The target is a bacterial lysozyme inhibitor LprI N-terminal domain-containing protein.

Target sequence: MTLDEAKAEGQRWLDYLDRQKEKSIAIQQLAADRRQGKCDADEGRRRLSAIDDRCSVTVYDGARLAEAVALLIRS

Starting antibody Fv: VH: EVQLVESGGGLVQPGGSLRLSCAASGFTLQPYFMHWVRQAPGKGLEWVASIFALFSRTSYADSVKGRFTISADTSKNTAYLQMNSLRAEDTAVYYCARGDFDPSSGYLANYLDYWGQGTLVTVSS VL: DIQMTQSPSSLSASVGDRVTITCRASQSINNNLAWYQQKPGSAPSLLIYSASTLQSGVPSRFSGSRSGTDFTLTISSLQPEDFATYYCQQTGLGPVPTFGQGTKVEIK

Predicted structure:
């Protein structure tokens, strides 16, 4: 693994963390909208599916991240 | 032996500032999440802030965002919490803790395997 | 943020009792849950991670389990050193550890 590849792997992991935070925030907002009657059950299911689709596209490889971290510490 | 030692707590007036330190020994802090967790007198644990120094990644609880800054100096193997615009509700024992890094399980390195002894911050007029 | 609802808030028990503490997550966190013990005047210490894996040095009378978003800490036979406050923590979604409010286990 090159140094550039290690940095890219770190960025994929950071993107994954950002998507998980975005997912949590969106789920909280949907729950609030449901409690306030701003969104019915059918719309709620549709919005939840859209949240999952949007936030599940970023993927990282745990083994490659471990290798990347080891390389970056040594640099 | 892994150790975390907090320092910098004390008595401060509302609106004041303090800087907490977390000196780490027995490991290098770069490949770990370092966290600040606070506990108000007689209350439960509240996460405050986290840093992953290797990628300069920080995050904050909403209650402290804009007022507190977490940082690390890897040459001193030390994490810091700069606390500005302090309020009475910030009164707590502040712990630093290490989150183990396990990339194969996702970001599940947020369980806190080592804790410091804590440092007391009292915000009172 | 994921809310962790811990129950009971406190309980009284005798040495030798079986003690059960529960923690519910507001959304799915898979097995990304830890349990901590805190004795008066001390920092918390890790008991269990990944819902059911005991940390090194933790006695086998402690166990953890999961059913959906419900997590359970069990002490099979309470010992004098187990009177403490116990916290659950979600470890999973993003860098934001979220704690339950705690359960104080007191001597009866």
């Amino acid at each position: 693994m090159t140094l550039d590849e290690a940095k890219a792997e770190g960025q994929r992991w950071l993107d994954y963390l950002d998507r998980q935070k975005e997912k949590s925030i969106a789920i909280q907002q949907l729950a609030a909208d449901r409690r306030q009657g701003k969104c019915d059950a059918d719309e709620g299911r549709r919005r939840l599916s859209a949240i999952d689709d949007r936030c599940s596209v970023t993927v990282y490889d745990g083994a490659r991240l471990a290798e990347a971290v080891a390389l970056l510490i040594r640099s | 032996e892994v150790q975390l030692v907090e320092s910098g707590g004390g008595l401060v007036q509302p609106g004041g500032s303090l800087r907490l330190s977390c000196a780490a020994s027995g490991f290098t802090l770069q490949p770990y999440f370092m966290h600040w967790v606070r506990q108000a007198p007689g209350k439960g644990l509240e996460w405050v802030a986290s840093i992953f120094a290797l990628f300069s990644r920080t995050s904050y609880a909403d209650s402290v965002k804009g007022r507190f800054t977490i940082s690390a100096d890897t040459s001193k193997n030390t994490a810091y919490l700069q606390m500005n615009s302090l309020r009475a509700e910030d009164t707590a024992v502040y712990y630093c803790a290490r989150g183990d890094f396990d990339p194969s399980s996702g970001y599940l390195a947020n369980y806190l395997d080592y804790w410091g002894q804590g440092t007391l911050v009292t915000v009172s007029s | 943020d994921i809310q962790m609802t811990q129950s009971p808030s406190s309980l009284s028990a005798s040495v030798g009792d079986r003690v059960t503490i529960t923690c519910r997550a507001s959304q799915s966190i898979n097995n990304n849950l830890a349990w901590y013990q805190q004795k008066p005047g001390s920092a918390p210490s890790l008991l269990i991670y990944s819902a059911s894996t005991l940390q090194s040095g933790v006695p086998s009378r402690f166990s953890g389990s999961r059913s959906g978003t419900d997590f359970t800490l069990t002490i099979s036979s309470l010992q004098p050193e187990d009177f403490a406050t116990y916290y659950c923590q979600q470890t999973g979604l993003g860098p934001v550890p979220t704690f339950g409010q705690g359960t104080k286990v007191e001597i009866k």

All structures and binding effects here come from computation, not from experiment.

## Round 1

Heavy (H:) and light (L:) chains are numbered sequentially, and unprefixed residues are the target's. In the starting reference, H:Pro31 packs on Ile73, H:Phe33 packs on Trp13, and the H:Gly106 backbone hydrogen-bonds to Tyr60. What happens with the bulkier H:Pro31Tyr + H:Phe33Trp + H:Gly106Glu?

Result: Predicted binding is sharply reduced, and the reference stays. No reliable pose emerges, so crowding is only a possible explanation.

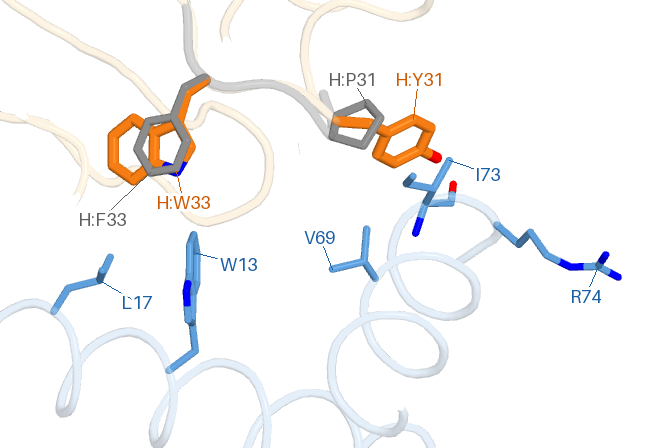
H:Pro31Tyr and H:Phe33Trp overlaid on the earlier pose near Trp13, Val69 and Ile73, with old side chains gray, new ones orange and target residues blue. The close-ups each come from a single predicted structure, whose polar contacts are dashed; a bond that most other predictions lack is treated as absent in the text.

## Round 2

H:Arg57, in CDR-H2, lies against Leu14 and forms a salt bridge with Asp18, while H:Gly106 bonds to Tyr60. How does H:Arg57Tyr + H:Gly106Asp fare?

Result: Predicted binding is essentially unchanged, and neither mutation is kept. H:Tyr57 retains Leu14 without the salt bridge, and H:Asp106 has no stable partner. H:Phe55 gains Leu65 as H:Phe101 loses Val69. Nonpolar packing may make up for the missing polar bonds.

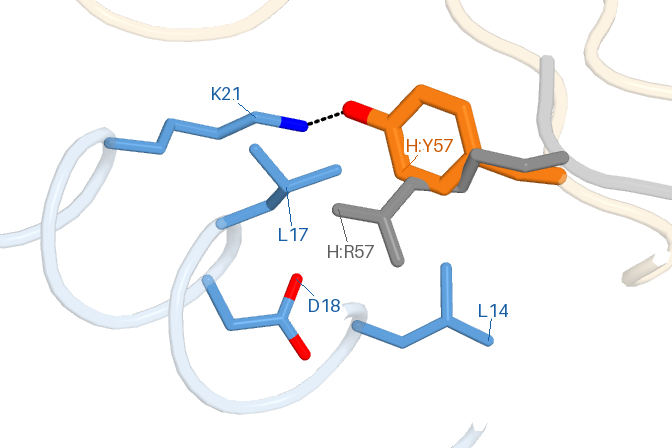
H:Arg57Tyr beside Leu14, Leu17 and Asp18.

## Round 3

In CDR-L3, L:Leu93 grazes Gln20 and L:Gly94 grazes Leu17. What does L:Leu93Ile + L:Gly94Asn do?

Result: The variant ranks about level with the reference, which stands. L:Ile93 brushes Leu17 and Gln20, and L:Asn94 packs against Lys21, a contact that apparently adds little.

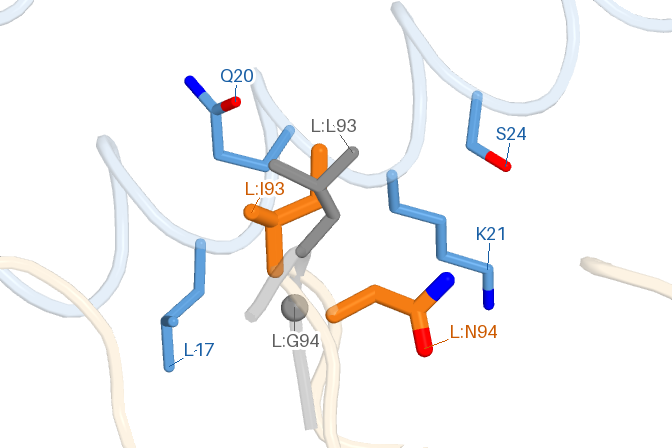
L:Leu93Ile and L:Gly94Asn near Leu17, Gln20 and Lys21.

## Round 4

H:Arg57 meets Leu14 and Asp18, and H:Phe101 of CDR-H3 rests on Trp13, Leu65 and Val69. What follows from H:Arg57Lys + H:Phe101Ile, which preserves charge at one site and hydrophobicity at the other?

Result: It ranks far worse and is dropped. Its pose is uncertain. Since round 2 tolerates losing arginine, suspicion falls on H:Ile101, which may cover less of the nonpolar patch than a ring does.

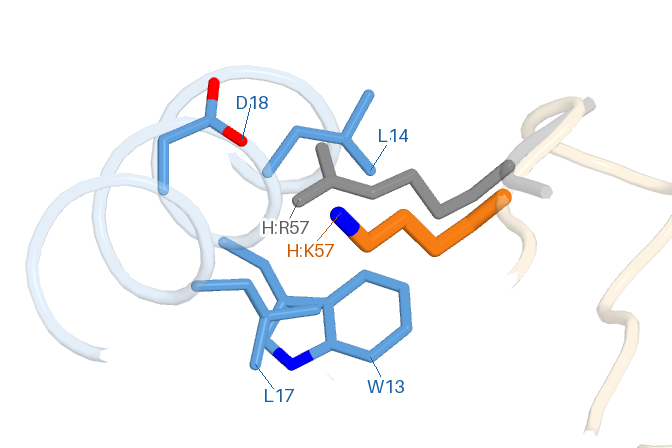
H:Arg57Lys with Trp13, Leu14 and Asp18.

## Round 5

H:Leu54 sits on Val69 and Leu72, and H:Arg57 on Leu14 and Asp18. How does the target respond to H:Leu54Met + H:Arg57Leu?

Result: The design is predicted to bind much worse, so the reference holds. No dependable pose is found. Flexible methionine may fit less snugly, and leucine offers Asp18 no polar partner, but these effects cannot be separated.

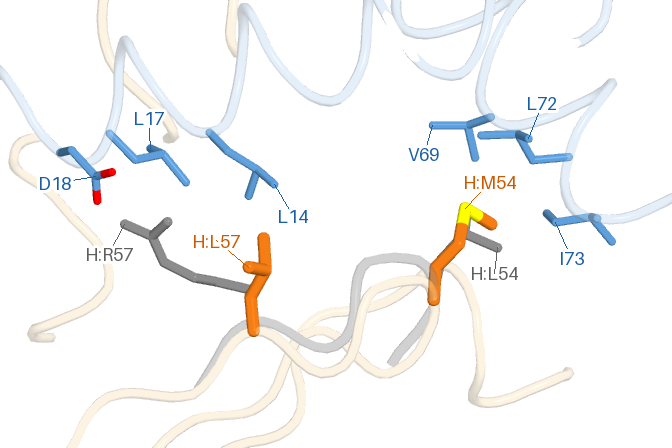
H:Leu54Met and H:Arg57Leu overlaid on the earlier pose near Leu14, Asp18, Val69 and Leu72.

## Round 6

H:Pro103 packs against Gly62, Leu65 and Ala66, and both it and H:Gly106 make backbone hydrogen bonds to Tyr60. What comes of H:Pro103Gly + H:Gly106Asp?

Result: Predicted binding is reduced, and the pair is discarded. The pose is unresolved. H:Gly106Asp passes without net harm in round 2, hinting that glycine at H:103 loosens the loop or removes useful packing.

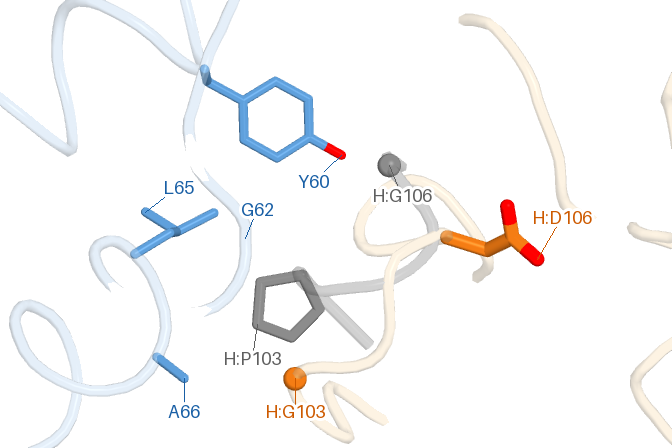
H:Pro103Gly and H:Gly106Asp near Tyr60, Gly62, Leu65 and Ala66.

## Round 7

H:Ser105 only skims Tyr60, and L:Gly92 has no lasting target contact. Where does H:Ser105Phe + L:Gly92Asn rank?

Result: It ranks better and becomes the reference. Neither new side chain steadily touches the target. Instead, H:Arg57 and L:Leu93 gain packing on Leu17, and L:Gln27 hydrogen-bonds to the Ser24 backbone. The benefit may be indirect, through loop shape.

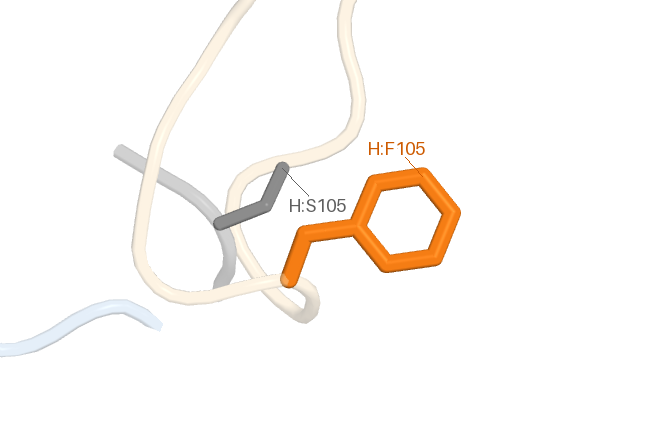
H:Ser105Phe, with no target residue close enough to be drawn.

## Round 8

H:Arg57 now touches Leu14 and Leu17 and pairs with Asp18. H:Pro103 rests on Ala66, and H:Ser104 brushes Gly62. What is the effect of H:Arg57Tyr + H:Pro103Ser + H:Ser104Asp?

Result: Predicted binding is greatly reduced, and the reference remains. There is no trustworthy pose. One possibility is that H:Asp104 is repelled by the target's nearby Asp61, though no mutation is isolated.

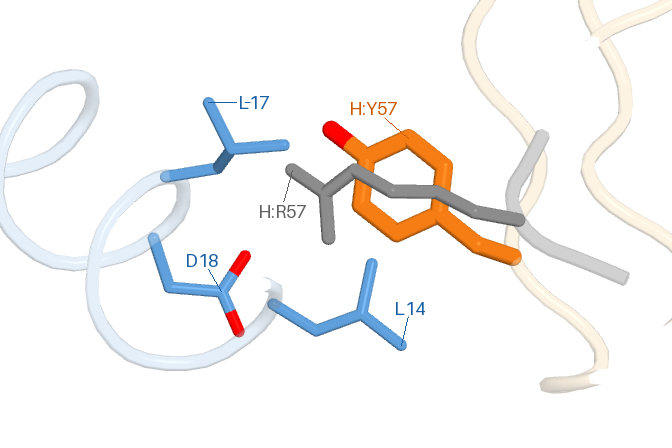
H:Arg57Tyr alongside Leu14, Leu17 and Asp18.

## Round 9

H:Phe52 packs on Trp13 and H:Leu108 on Tyr60. How does H:Phe52Leu + H:Leu108Asn compare?

Result: Predicted binding is improved, and both mutations carry forward. H:Leu52 still reaches Trp13, while H:Asn108 makes no steady contact. L:Ser26 and L:Gln27 hydrogen-bond to Gln28 in place of L:Asp1. H:Arg57 loses Leu17, and H:Lys65 is no longer near the like-charged Lys21. The new bonds and eased repulsion may explain the gain.

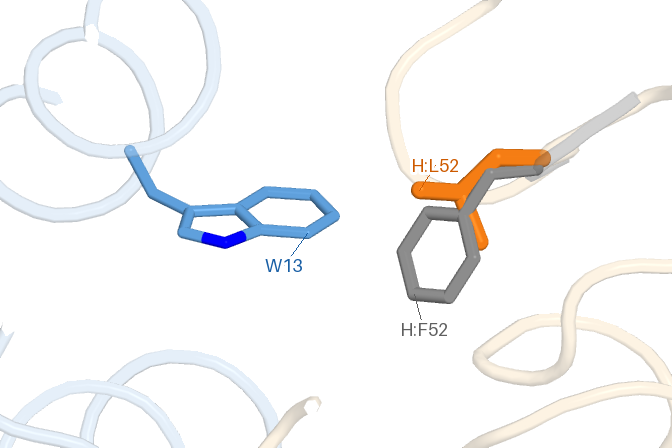
H:Phe52Leu next to Trp13.

## Round 10

H:Leu52 lies on Trp13, and H:Ser104 lightly touches Gly62, Ala63 and Ala66. What about H:Leu52Thr + H:Ser104Trp?

Result: This pair ranks far worse and is set aside. With no credible pose, the cause is open: threonine may cover Trp13 poorly, or tryptophan may be too large against the helix.

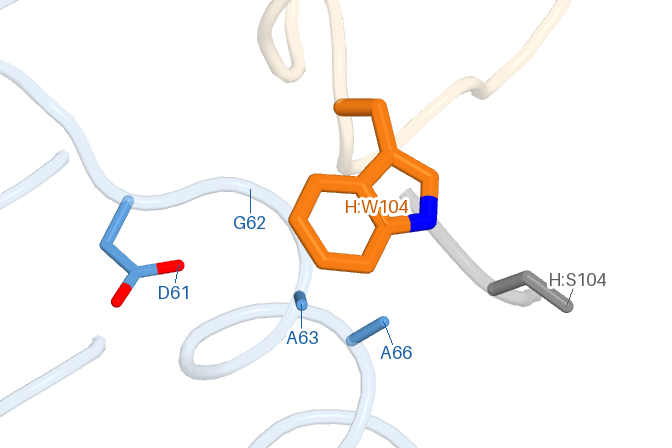
H:Ser104Trp overlaid on the earlier pose near Asp61, Gly62, Ala63 and Ala66.

## Round 11

H:Leu54 packs on Val69, Leu72 and Ile73. H:Asp100 has no stable contact, and H:Pro103 now just grazes Ala66. What does H:Leu54Ile + H:Asp100Pro + H:Pro103Ser bring?

Result: The variant is predicted to bind better and takes over as the reference. Each new residue keeps its predecessor's contacts, or lack of them. H:Phe55 adds Leu65, and L:Leu93 reaches Trp13 as H:Leu52 leaves it. Branched isoleucine may suit the aliphatic patch, and H:Pro100 may stiffen CDR-H3, but the credit is shared. H:Pro103 is evidently replaceable here.

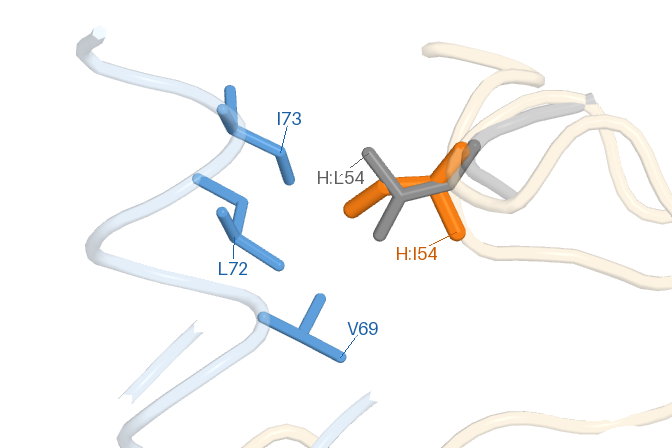
H:Leu54Ile with Val69, Leu72 and Ile73.

## Round 12

H:Ser103 skims Ala66. H:Tyr107 packs against Trp13 and Leu65, and its backbone hydrogen-bonds to Tyr60. How does H:Ser103Thr + H:Tyr107Pro turn out?

Result: It ranks worse, leaving the reference in place. H:Thr103 still skims Ala66, but H:Pro107 keeps only Trp13. Proline has neither an aromatic ring nor a backbone NH, which could explain losing Leu65 and Tyr60. Added packing of H:Leu52 on Trp13 and L:Leu93 on Leu17 does not compensate.

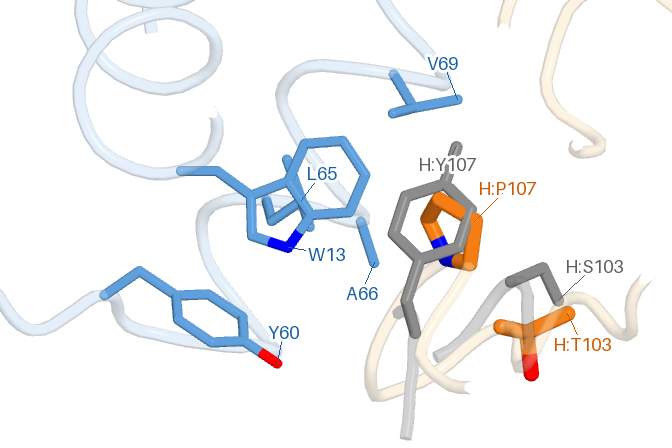
H:Ser103Thr and H:Tyr107Pro near Trp13, Tyr60, Leu65 and Ala66.

## Round 13

H:Arg57 retains Leu14 and its salt bridge to Asp18, while L:Val96 barely reaches Lys21. What happens with the aromatic pair H:Arg57Trp + L:Val96Tyr?

Result: Predicted binding is strongly reduced, and neither is adopted. H:Trp57 keeps Leu14 but loses Asp18. L:Tyr96 packs on Lys21 and L:Asp1 regains Gln28, yet L:Leu93 leaves Trp13 and L:Pro95 leaves Ser24. Given round 2, the salt bridge is probably not the whole story, and the added bulk may displace CDR-L3.

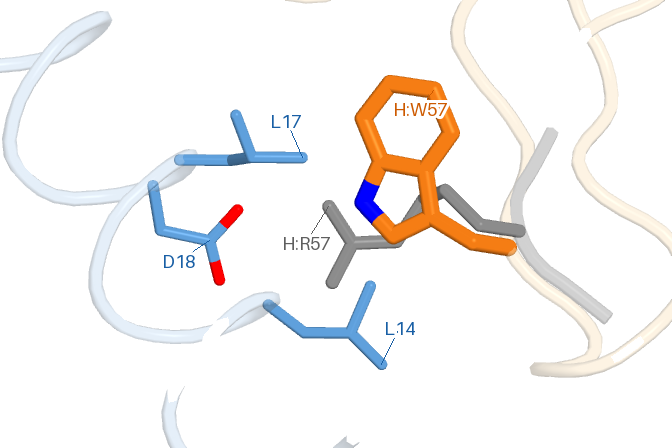
H:Arg57Trp beside Leu14, Leu17 and Asp18.

## Round 14

H:Phe105 brushes Tyr60, Gly62, Ala63 and Ala66. H:Tyr107 engages Trp13, Leu65 and Tyr60, and L:Pro95 rests on Ser24. How does H:Phe105Leu + H:Tyr107Arg + L:Pro95Ala perform?

Result: It is predicted to bind far worse, and the reference is retained. H:Arg107 packs on and hydrogen-bonds to Tyr16 instead, while H:Leu105 and L:Ala95 make only glancing contacts. H:Gln30, H:Pro31 and H:Asn108 gain contacts, but H:Phe33 loses Trp13, and H:Phe55 loses Leu65 and Val69. A charged residue at H:107 probably suits the hydrophobic patch poorly, shifting the interface.

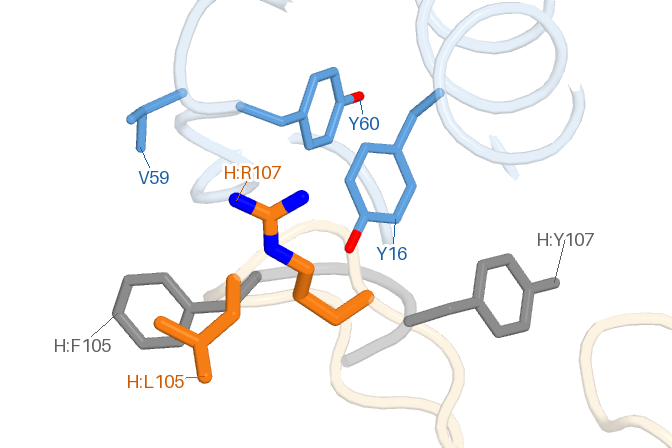
H:Phe105Leu and H:Tyr107Arg near Tyr16, Val59 and Tyr60, with the old binder overlaid on the new pose.

## Round 15

H:Phe55 spans Gly10, Trp13, Leu14, Leu65, Val69 and Leu72. H:Gly106 grazes Tyr60, Gly62 and Ala66, and H:Tyr107 holds Trp13, Leu65 and Tyr60. What is the outcome of H:Phe55Gly + H:Gly106Leu + H:Tyr107Asn?

Result: The design ranks far worse and is not kept. It has no convincing pose. Removing both rings likely strips away central hydrophobic packing, though H:Leu106 may also contribute.

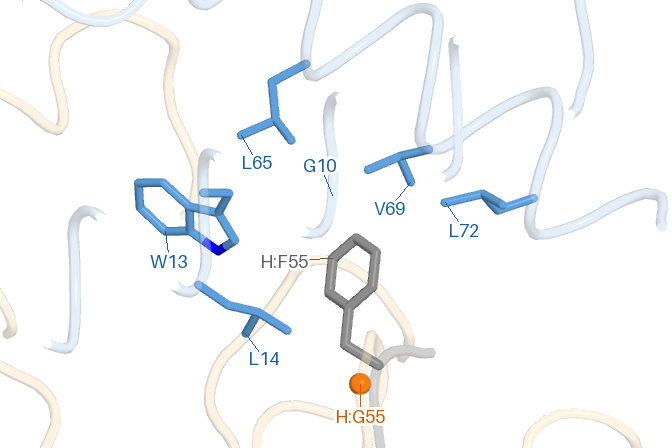
H:Phe55Gly with Gly10, Trp13, Leu14, Leu65, Val69 and Leu72.

## What the target wants

The best design is the reference from round 11, which ranks far better than the start and has a confidently predicted interface. It carries H:Phe52Leu + H:Leu54Ile + H:Asp100Pro + H:Pro103Ser + H:Ser105Phe + H:Leu108Asn + L:Gly92Asn.

Final design: VH: EVQLVESGGGLVQPGGSLRLSCAASGFTLQPYFMHWVRQAPGKGLEWVASILAIFSRTSYADSVKGRFTISADTSKNTAYLQMNSLRAEDTAVYYCARGPFDSSFGYNANYLDYWGQGTLVTVSS VL: DIQMTQSPSSLSASVGDRVTITCRASQSINNNLAWYQQKPGSAPSLLIYSASTLQSGVPSRFSGSRSGTDFTLTISSLQPEDFATYYCQQTNLGPVPTFGQGTKVEIK

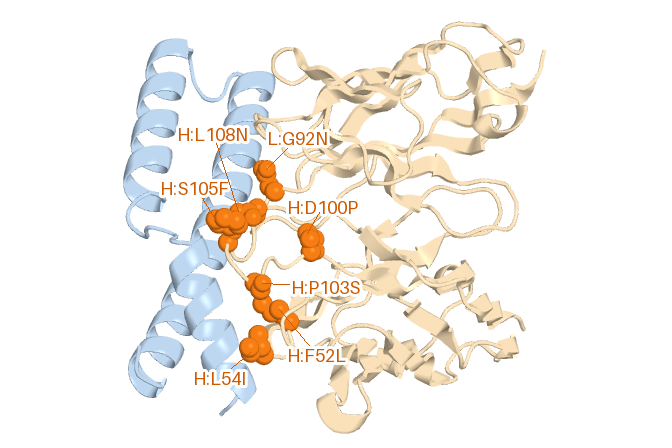
The final complex, with the target pale blue, the binder pale orange and side chains that differ from the start as orange spheres.

The predictions favor hydrophobic coverage of the helical surface around Trp13, Leu14, Leu65, Val69, Leu72 and Ile73. That means aromatic rings at H:33, H:55, H:101 and H:107, a branched aliphatic residue at H:54, and support from H:Pro31 and L:Leu93. At the edges, they favor the H:Tyr107 backbone bonded to Tyr60, H:Arg57 paired with Asp18 (though tyrosine is once tolerated), L:Pro95 on Ser24, and polar L:Gln3, L:Ser26 and L:Gln27 around Gln28.

They disfavor giving up the central rings, replacing small H:Ser104 with a bulky or acidic residue, and enlarging H:57 and L:96 together. Because mutations always come in groups, each position's role is an inference. Every predicted gain also includes residues with little direct contact, so the loop positions that support the interface deserve attention too.